Student: The target is a bacterial L-rhamnose mutarotase: MTKRYTMALDLKDDPTLIAEYEKFHQAVWPEIQKSIKDAGIEVMEIYRWENRLFMIMETTEDFSFEKKAAMDAANPKVREWEDLMWTYQQGLPGVPEGEKWQVMNKIFEL

The starting binder is a nanobody: QVQLVESGGGLVQVGGSLRLSCVVSGSYSDGAVMGWYRQAPGKRREMVADIFNEDLIDYAGSVKGRFTISRDNAKKTSYLQMNNVKPEDTGVYYCRLAFRDIYWGQGTQVTVSS

The predicted pose of the binder on its target:
């Protein structure tokens, strides 16, 4: 069975930085794509409106955020990518400094 | 600590060529975005060229076909080759590096004379 997560994050509200962020996602580094798949993420889609991001992930049943975090910490390319992405990203209002994507709650399903 | 040092600015005649260089000292990532921006008197700083990697390069429409950005990661250097320069190319040219933060050089003056 697959698991589904929805997550939010902001970008710094600067048109130049937003455009650069999107440019990087036209050609995500192969090492990053592999790390995502190795963690058990089968689908990952990121949407933007203004400076706000919305991510949908679908994962294998045995996926865990804790395991992914451990894999990422041990991968120099993932650390480099995350540092680069911080150039463009910013936390949501009210979220502690340094925290990134926040898991969203489902409030309706037809 | 990251510092950017530009060189190669100066006086150039209309239709001539000039090559700008920017050397990064301190932390450097091959994944960083390097770019050149310029500011003409009385105008806002504008993008001239950005290089994300060898296959992803953006140019301002006004310089496309005349200017070329390149980088040498081993030397931590970006280059802006300016060909067929025009009077409107006059301004201060700034090197820019994007990685975890945005870093700017001090700027180098380019003056196009007839």
């Amino acid at each position: 069975m697959t698991k589904r997560y929805t997550m939010a994050l902001d970008l710094k509200d600067d048109p130049t930085l937003i455009a650069e962020y999107e440019k990087f996602h036209q050609a995500v580094w192969p090492e990053i794509q592999k790390s995502i798949k190795d963690a058990g993420i089968e689908v990952m889609e990121i949407y933007r409106w203004e400076n706000r991001l919305f991510m949908i992930m679908e994962t294998t049943e045995d996926f865990s955020f804790e395991k992914k975090a451990a894999m990422d910490a041990a991968n120099p390319k993932v650390r480099e990518w995350e540092d680069l992405m911080w150039t463009y990203q910013q936390g949501l209002p009210g979220v502690p400094e340094g925290e990134k994507w926040q898991v969203m709650n489902k409030i309706f399903e037809l | 600590q990251v510092q950017l040092v530009e060189s190669g600015g100066g006086l150039v005649q209309v239709g001539g060529s000039l090559r700008l260089s920017c050397v990064v000292s301190g932390s450097y990532s091959d994944g960083a975005v390097m770019g050149w921006y310029r500011q003409a008197p009385g105008k806002r700083r504008e993008m001239v060229a950005d290089i994300f990697n060898e296959d992803l390069i953006d140019y301002a429409g006004s310089v496309k076909g005349r200017f070329t950005i390149s980088r040498d990661n081993a030397k931590k250097t970006s280059y802006l080759q300016m060909n067929n320069v025009k009077p409107e190319d006059t301004g201060v040219y700034y090197c820019r590096l994007a990685f975890r933060d945005i870093y700017w050089g001090q700027g180098t003056q380019v003056t196009v004379s007839s």

Tutor: All structures here are modelled, and the effects on binding are computed from them rather than measured.

Student: Numbering each chain sequentially, what does the binder mutation R96N do?

Tutor: R96, in CDR3, forms a salt bridge with the target's E20. The mutation is predicted to be very harmful, and no reliable pose emerges. Asparagine is neutral and shorter, so it probably leaves that glutamate without a partner.

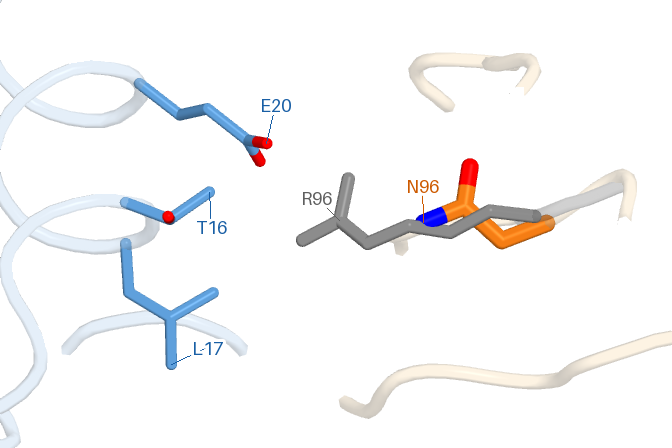
R96N laid onto the earlier pose near target T16, L17 and E20, with the old side chain gray, the new one orange and target residues blue. Dashes in these pictures mark polar contacts in a single prediction; only those that persist from model to model count as bonds in the text.

Student: What about G31I in CDR1?

Tutor: G31 only grazes the target's F24, W29, E80 and L84. Predicted binding is essentially unchanged, so the starting design remains the current lead. Isoleucine rests against target W29 and E80, but E80 loses its hydrogen bond to binder S29 and its packing with binder F99. The gains and losses may cancel.

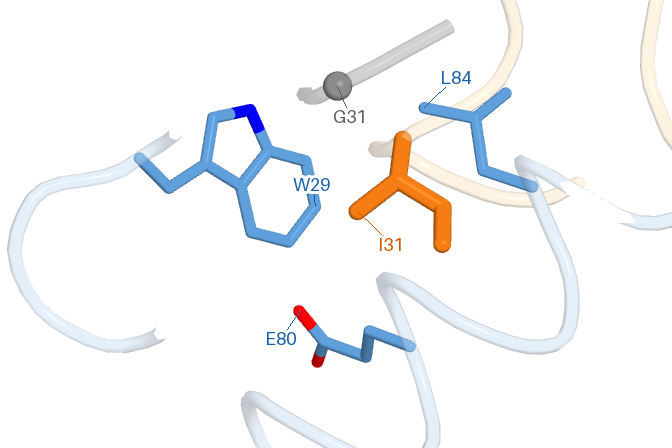
G31I with target W29, E80 and L84.

Student: And F52Y in CDR2?

Tutor: F52 lies against the target's E20, K23 and F24. Tyrosine is predicted to be harmless but no better, and is not kept. It touches the same residues, while binder R100 gains a backbone hydrogen bond with target D83. The shared aromatic ring probably does the work.

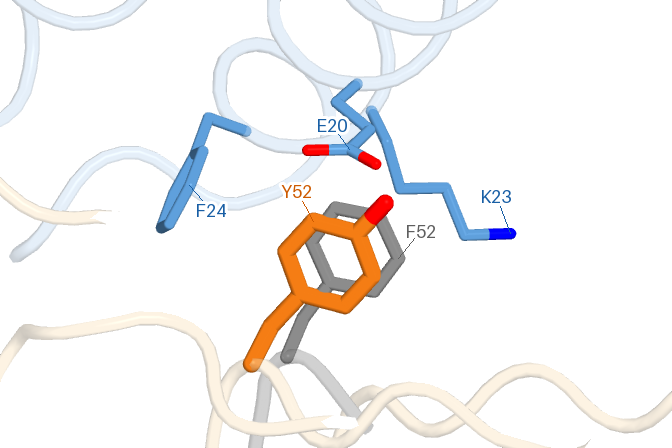
F52Y with target E20, K23 and F24.

Student: How do G31S and A98V fare together?

Tutor: Like G31, A98 in CDR3 makes only light contact, in its case with target E20, L84, T87 and Y88. The pair is predicted to diminish binding. There is no dependable pose to explain why, and neither mutation can be blamed individually.

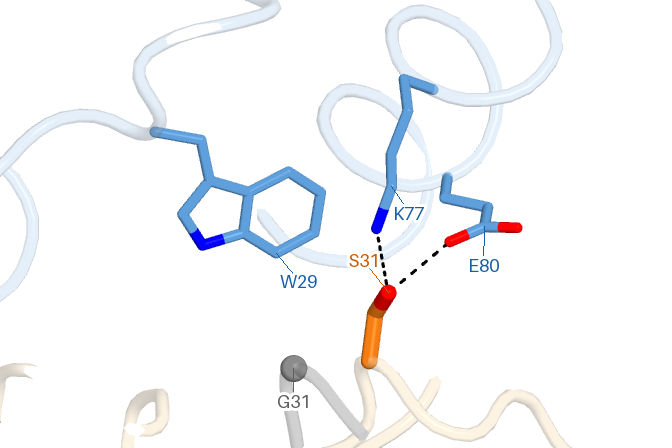
G31S with target W29, K77 and E80.

Student: What if G31I is paired with A98N?

Tutor: This replaces the same two lightly touching residues, and is expected to reduce affinity sharply. The binder's placement becomes uncertain. Since G31I alone is neutral, suspicion falls on A98N, whose polar amide may sit poorly beside target L84 and Y88.

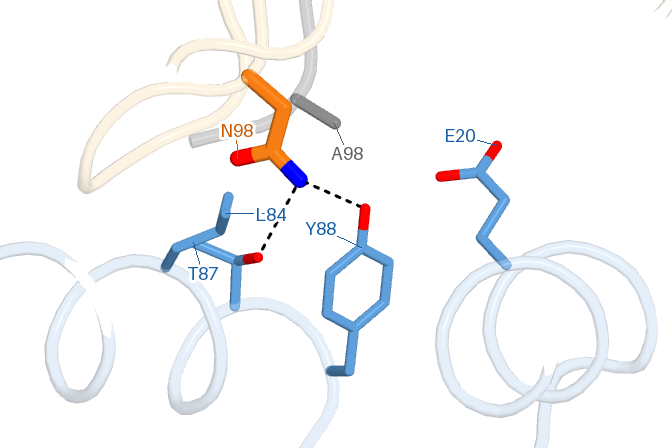
A98N with target E20, L84, T87 and Y88.

Student: What does A32F do?

Tutor: A32, in CDR1, just brushes the target's L84. Predicted binding is greatly reduced, with no trustworthy pose. Perhaps the large ring has no room there, or distorts the loop.

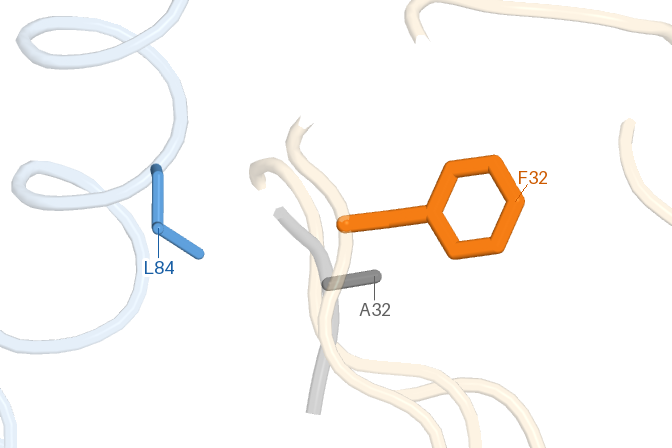
A32F with target L84.

Student: And V33P, next door?

Tutor: V33 sits against the target's F24. Proline is predicted to boost binding, and this variant becomes the current lead. The F24 contact stays. Binder S29 now packs against target E80 while binder F99 ceases to, and binder R100 shifts its packing from target D83 to W86. Proline restricts the backbone, so it may settle CDR1 in a useful shape.

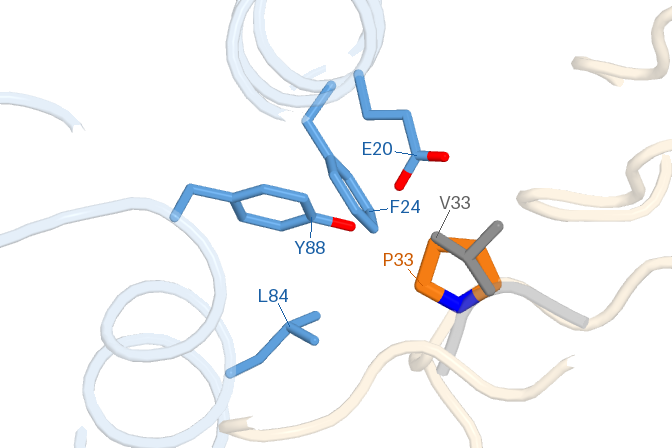
V33P with target E20, F24, L84 and Y88.

Student: What happens with I102V in CDR3?

Tutor: I102 leans on the target's L17. The mutation is expected to enhance affinity and is carried forward. The smaller valine hardly reaches L17, so the contacts do not explain the gain.

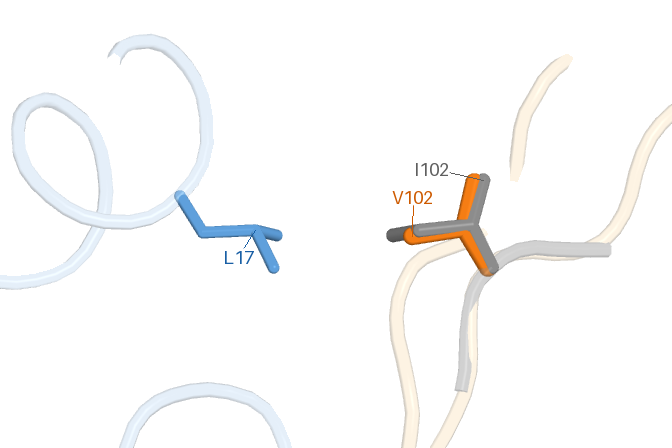
I102V with target L17.

Student: How about E54A with A98P?

Tutor: E54, in CDR2, has no consistent contact with the target, while A98 skims target E20, L84, T87 and Y88. The combination is predicted to be very harmful and yields no convincing pose. Proline might strain the CDR3 backbone, though this variant cannot separate the two mutations.

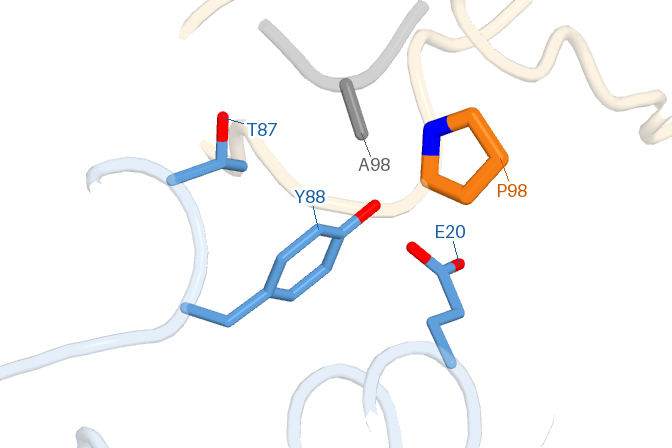
A98P laid onto the earlier pose, with target E20, T87 and Y88.

Student: And A98H with R100K?

Tutor: Beside A98's faint contacts, R100 does a lot. In the current lead it forms a salt bridge with target D83, packs against D83 and W86, and makes backbone hydrogen bonds to K12 and T87. The pair is predicted to diminish binding severely, leaving the pose unresolved. Histidine may crowd its site, and lysine keeps the charge without arginine's broad hydrogen-bonding group. Either could be responsible.

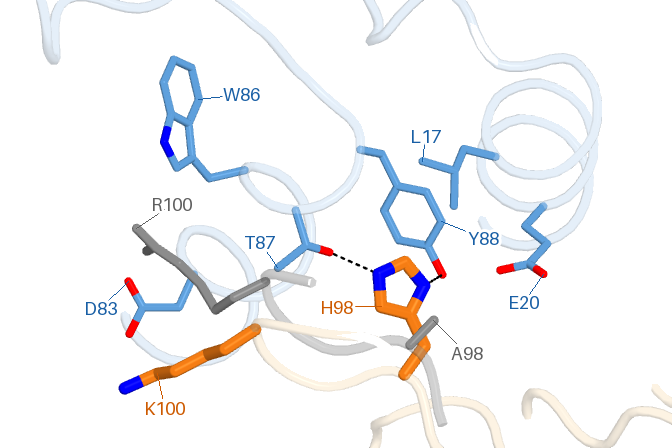
A98H and R100K with target L17, E20, D83, W86, T87 and Y88.

Student: What does A98P do by itself?

Tutor: Here alanine's slight contacts with target E20, L84, T87 and Y88 are again the starting point. Predicted binding is strongly reduced. Proline grazes the same residues, but binder R100 loses its backbone hydrogen bond to target K12. Proline is rigid and lacks a backbone NH, so it may disturb CDR3. It could also account for the result with E54A.

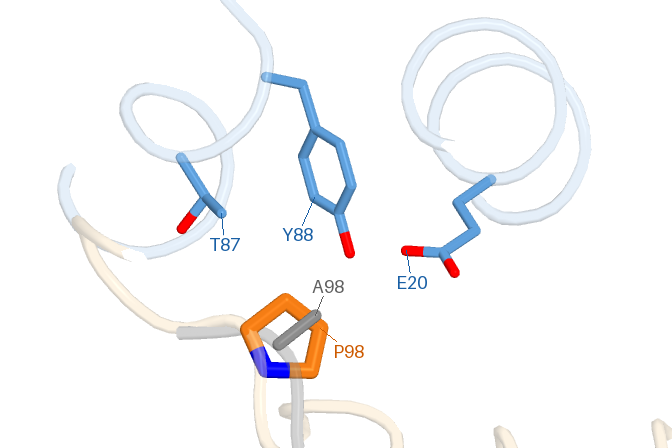
A98P with target E20, T87 and Y88.

Student: What about D30E in CDR1?

Tutor: D30 makes marginal contact with the target's E80. The mutation is predicted to be harmless, without enough benefit to keep. Glutamate has the same charge and the same marginal contact, which probably explains the indifference.

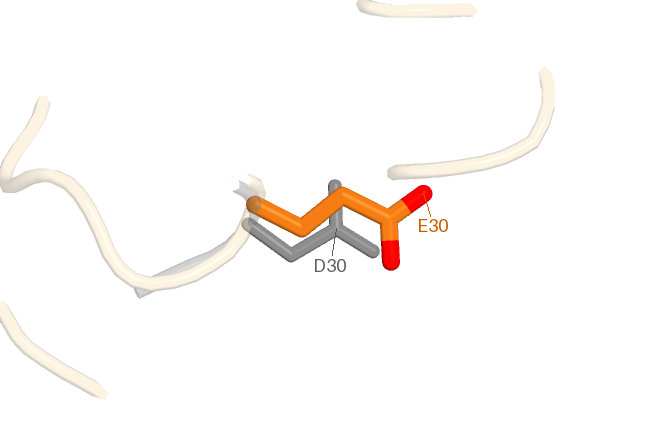
D30E, with no target residue close enough to be drawn.

Student: How do P33L and A98V fare together?

Tutor: P33 rests on target F24, and A98 still only skirts E20, L84, T87 and Y88. The pair is predicted to be helpful, and both mutations enter the current lead. Leucine packs against target E20 as well as F24, and valine against T87 and Y88. Binder D58 gains packing with target K23, while binder R100 loses its backbone bond to target K12, so that bond seems dispensable.

Slightly larger hydrophobic side chains plausibly fill spare space. Neither earns the credit alone, especially as A98V is predicted to be harmful when paired with G31S in the starting design.

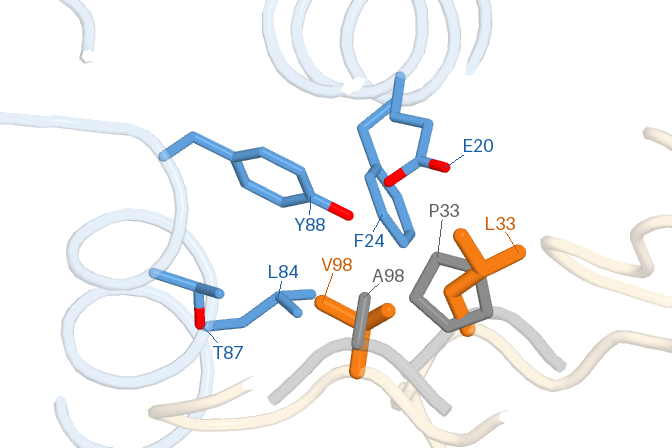
A98V and P33L with target E20, F24, L84, T87 and Y88.

Student: What does R96N do in this background?

Tutor: R96 still pairs with the target's E20. The mutation is again expected to reduce affinity greatly, and no reliable pose is found. The added packing apparently cannot stand in for the salt bridge.

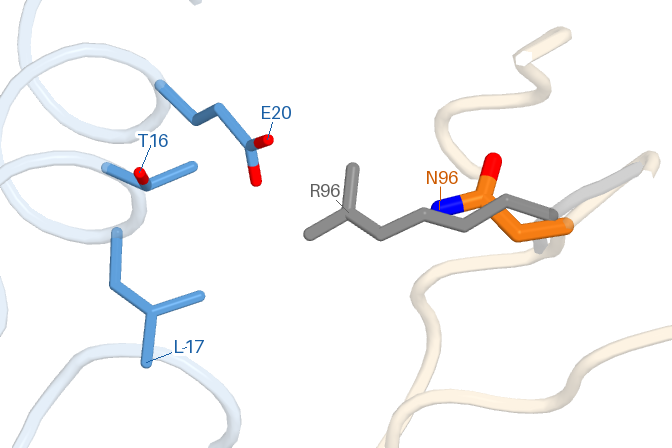
R96N laid onto the earlier pose, with target T16, L17 and E20.

Student: And G31L?

Tutor: G31 now lightly touches target F24, W29 and L84. Leucine is predicted to diminish binding, even though it packs against target W29 and E80. Those contacts do not explain the loss. Glycine may allow a backbone shape that side chains make costly, a cost that new packing at best repays.

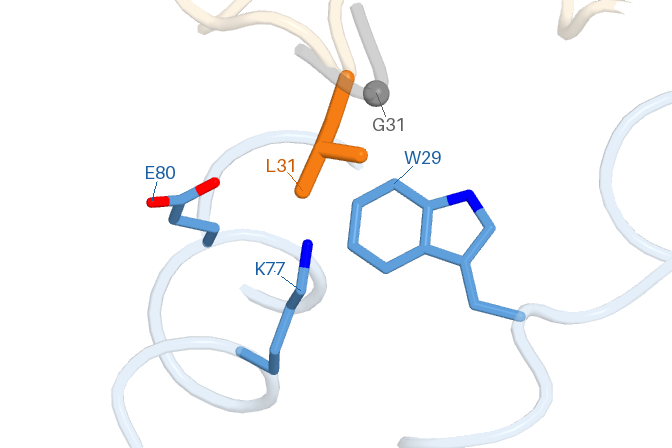
G31L with target W29, K77 and E80.

Student: What happens with V102Q?

Tutor: V102 just reaches the target's L17 and T87. Predicted binding is about unchanged, and valine stays. Glutamine keeps only a faint contact with L17, suggesting a peripheral position that tolerates a polar side chain.

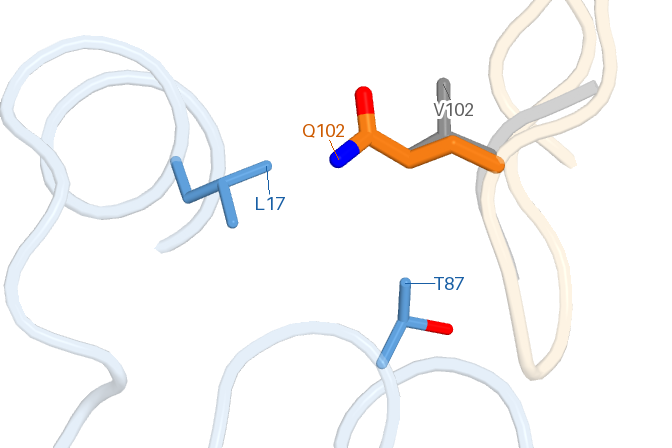
V102Q with target L17 and T87.

Student: How about R96S?

Tutor: This replaces the arginine bridging to target E20, and is predicted to be very harmful. The model gives no dependable pose. Serine, like asparagine, lacks both reach and positive charge. Losing that charge may also expose repulsion between target E20 and the binder's nearby D50.

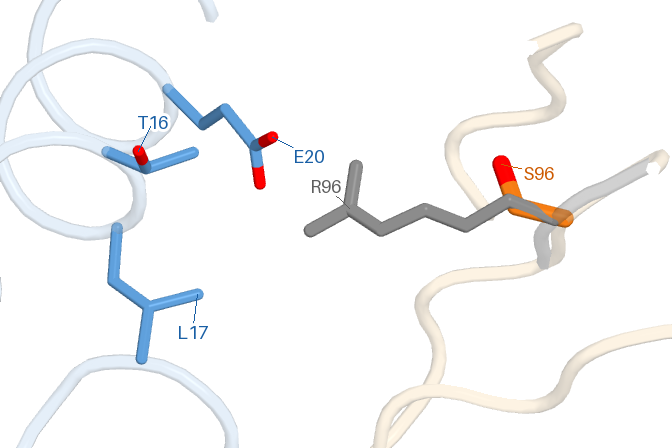
R96S laid onto the earlier pose, with target T16, L17 and E20.

Student: And N53T in CDR2?

Tutor: N53 brushes the target's A27. Predicted binding is improved, and this variant becomes the current lead. Threonine touches A27 just as lightly, so the contacts offer no explanation. Its branched side chain might favor a useful loop shape.

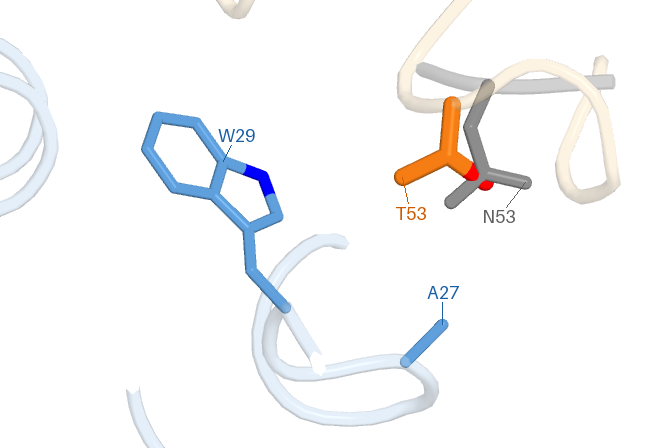
N53T with target A27 and W29.

Student: Which design comes out best overall?

Tutor: The one carrying V33L, N53T, A98V and I102V relative to the start. Its predicted binding is greatly improved, and its interface is modelled with confidence. Its sequence is: QVQLVESGGGLVQVGGSLRLSCVVSGSYSDGALMGWYRQAPGKRREMVADIFTEDLIDYAGSVKGRFTISRDNAKKTSYLQMNNVKPEDTGVYYCRLVFRDVYWGQGTQVTVSS

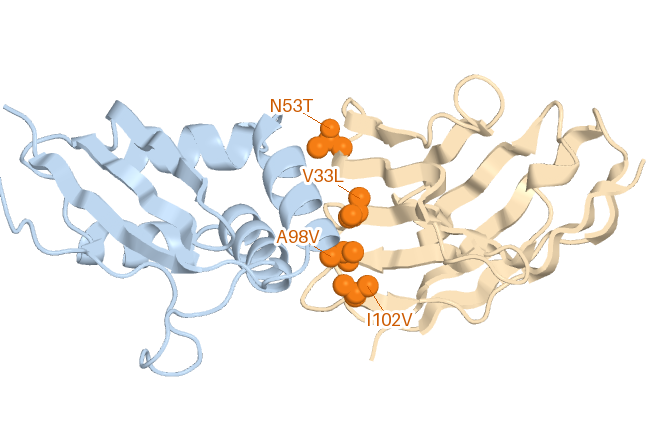
The whole final complex, with the target pale blue, the binder pale orange and side chains that differ from the start as orange spheres.

Student: So what does this target want from a binder?

Tutor: Above all, the predictions favor a long, positive side chain facing target E20, supplied by binder R96. Around it they favor moderate hydrophobic bulk, with binder L33 against target E20 and F24 and binder V98 against target T87 and Y88, supported as a pair. An aromatic ring at binder position 52, either phenylalanine or tyrosine, covers target E20, K23 and F24.

The modelled interface also uses salt bridges from binder R100 to target D83 and from binder D58 to target K23, which binder L56 also touches. Binder F99 lies on target E80, D83 and L84, and binder S29 hydrogen-bonds to E80. None of these binder residues is tested alone. At the binder's edges, T53 and V102 are favored despite little contact, with glutamine about as good at 102.

The predictions argue against short neutral residues at binder position 96, proline at 98, phenylalanine at 32 and leucine at 31. Asparagine and histidine at 98 are suspect too, though seen only in pairs. Extra contact alone does not guarantee better predicted binding.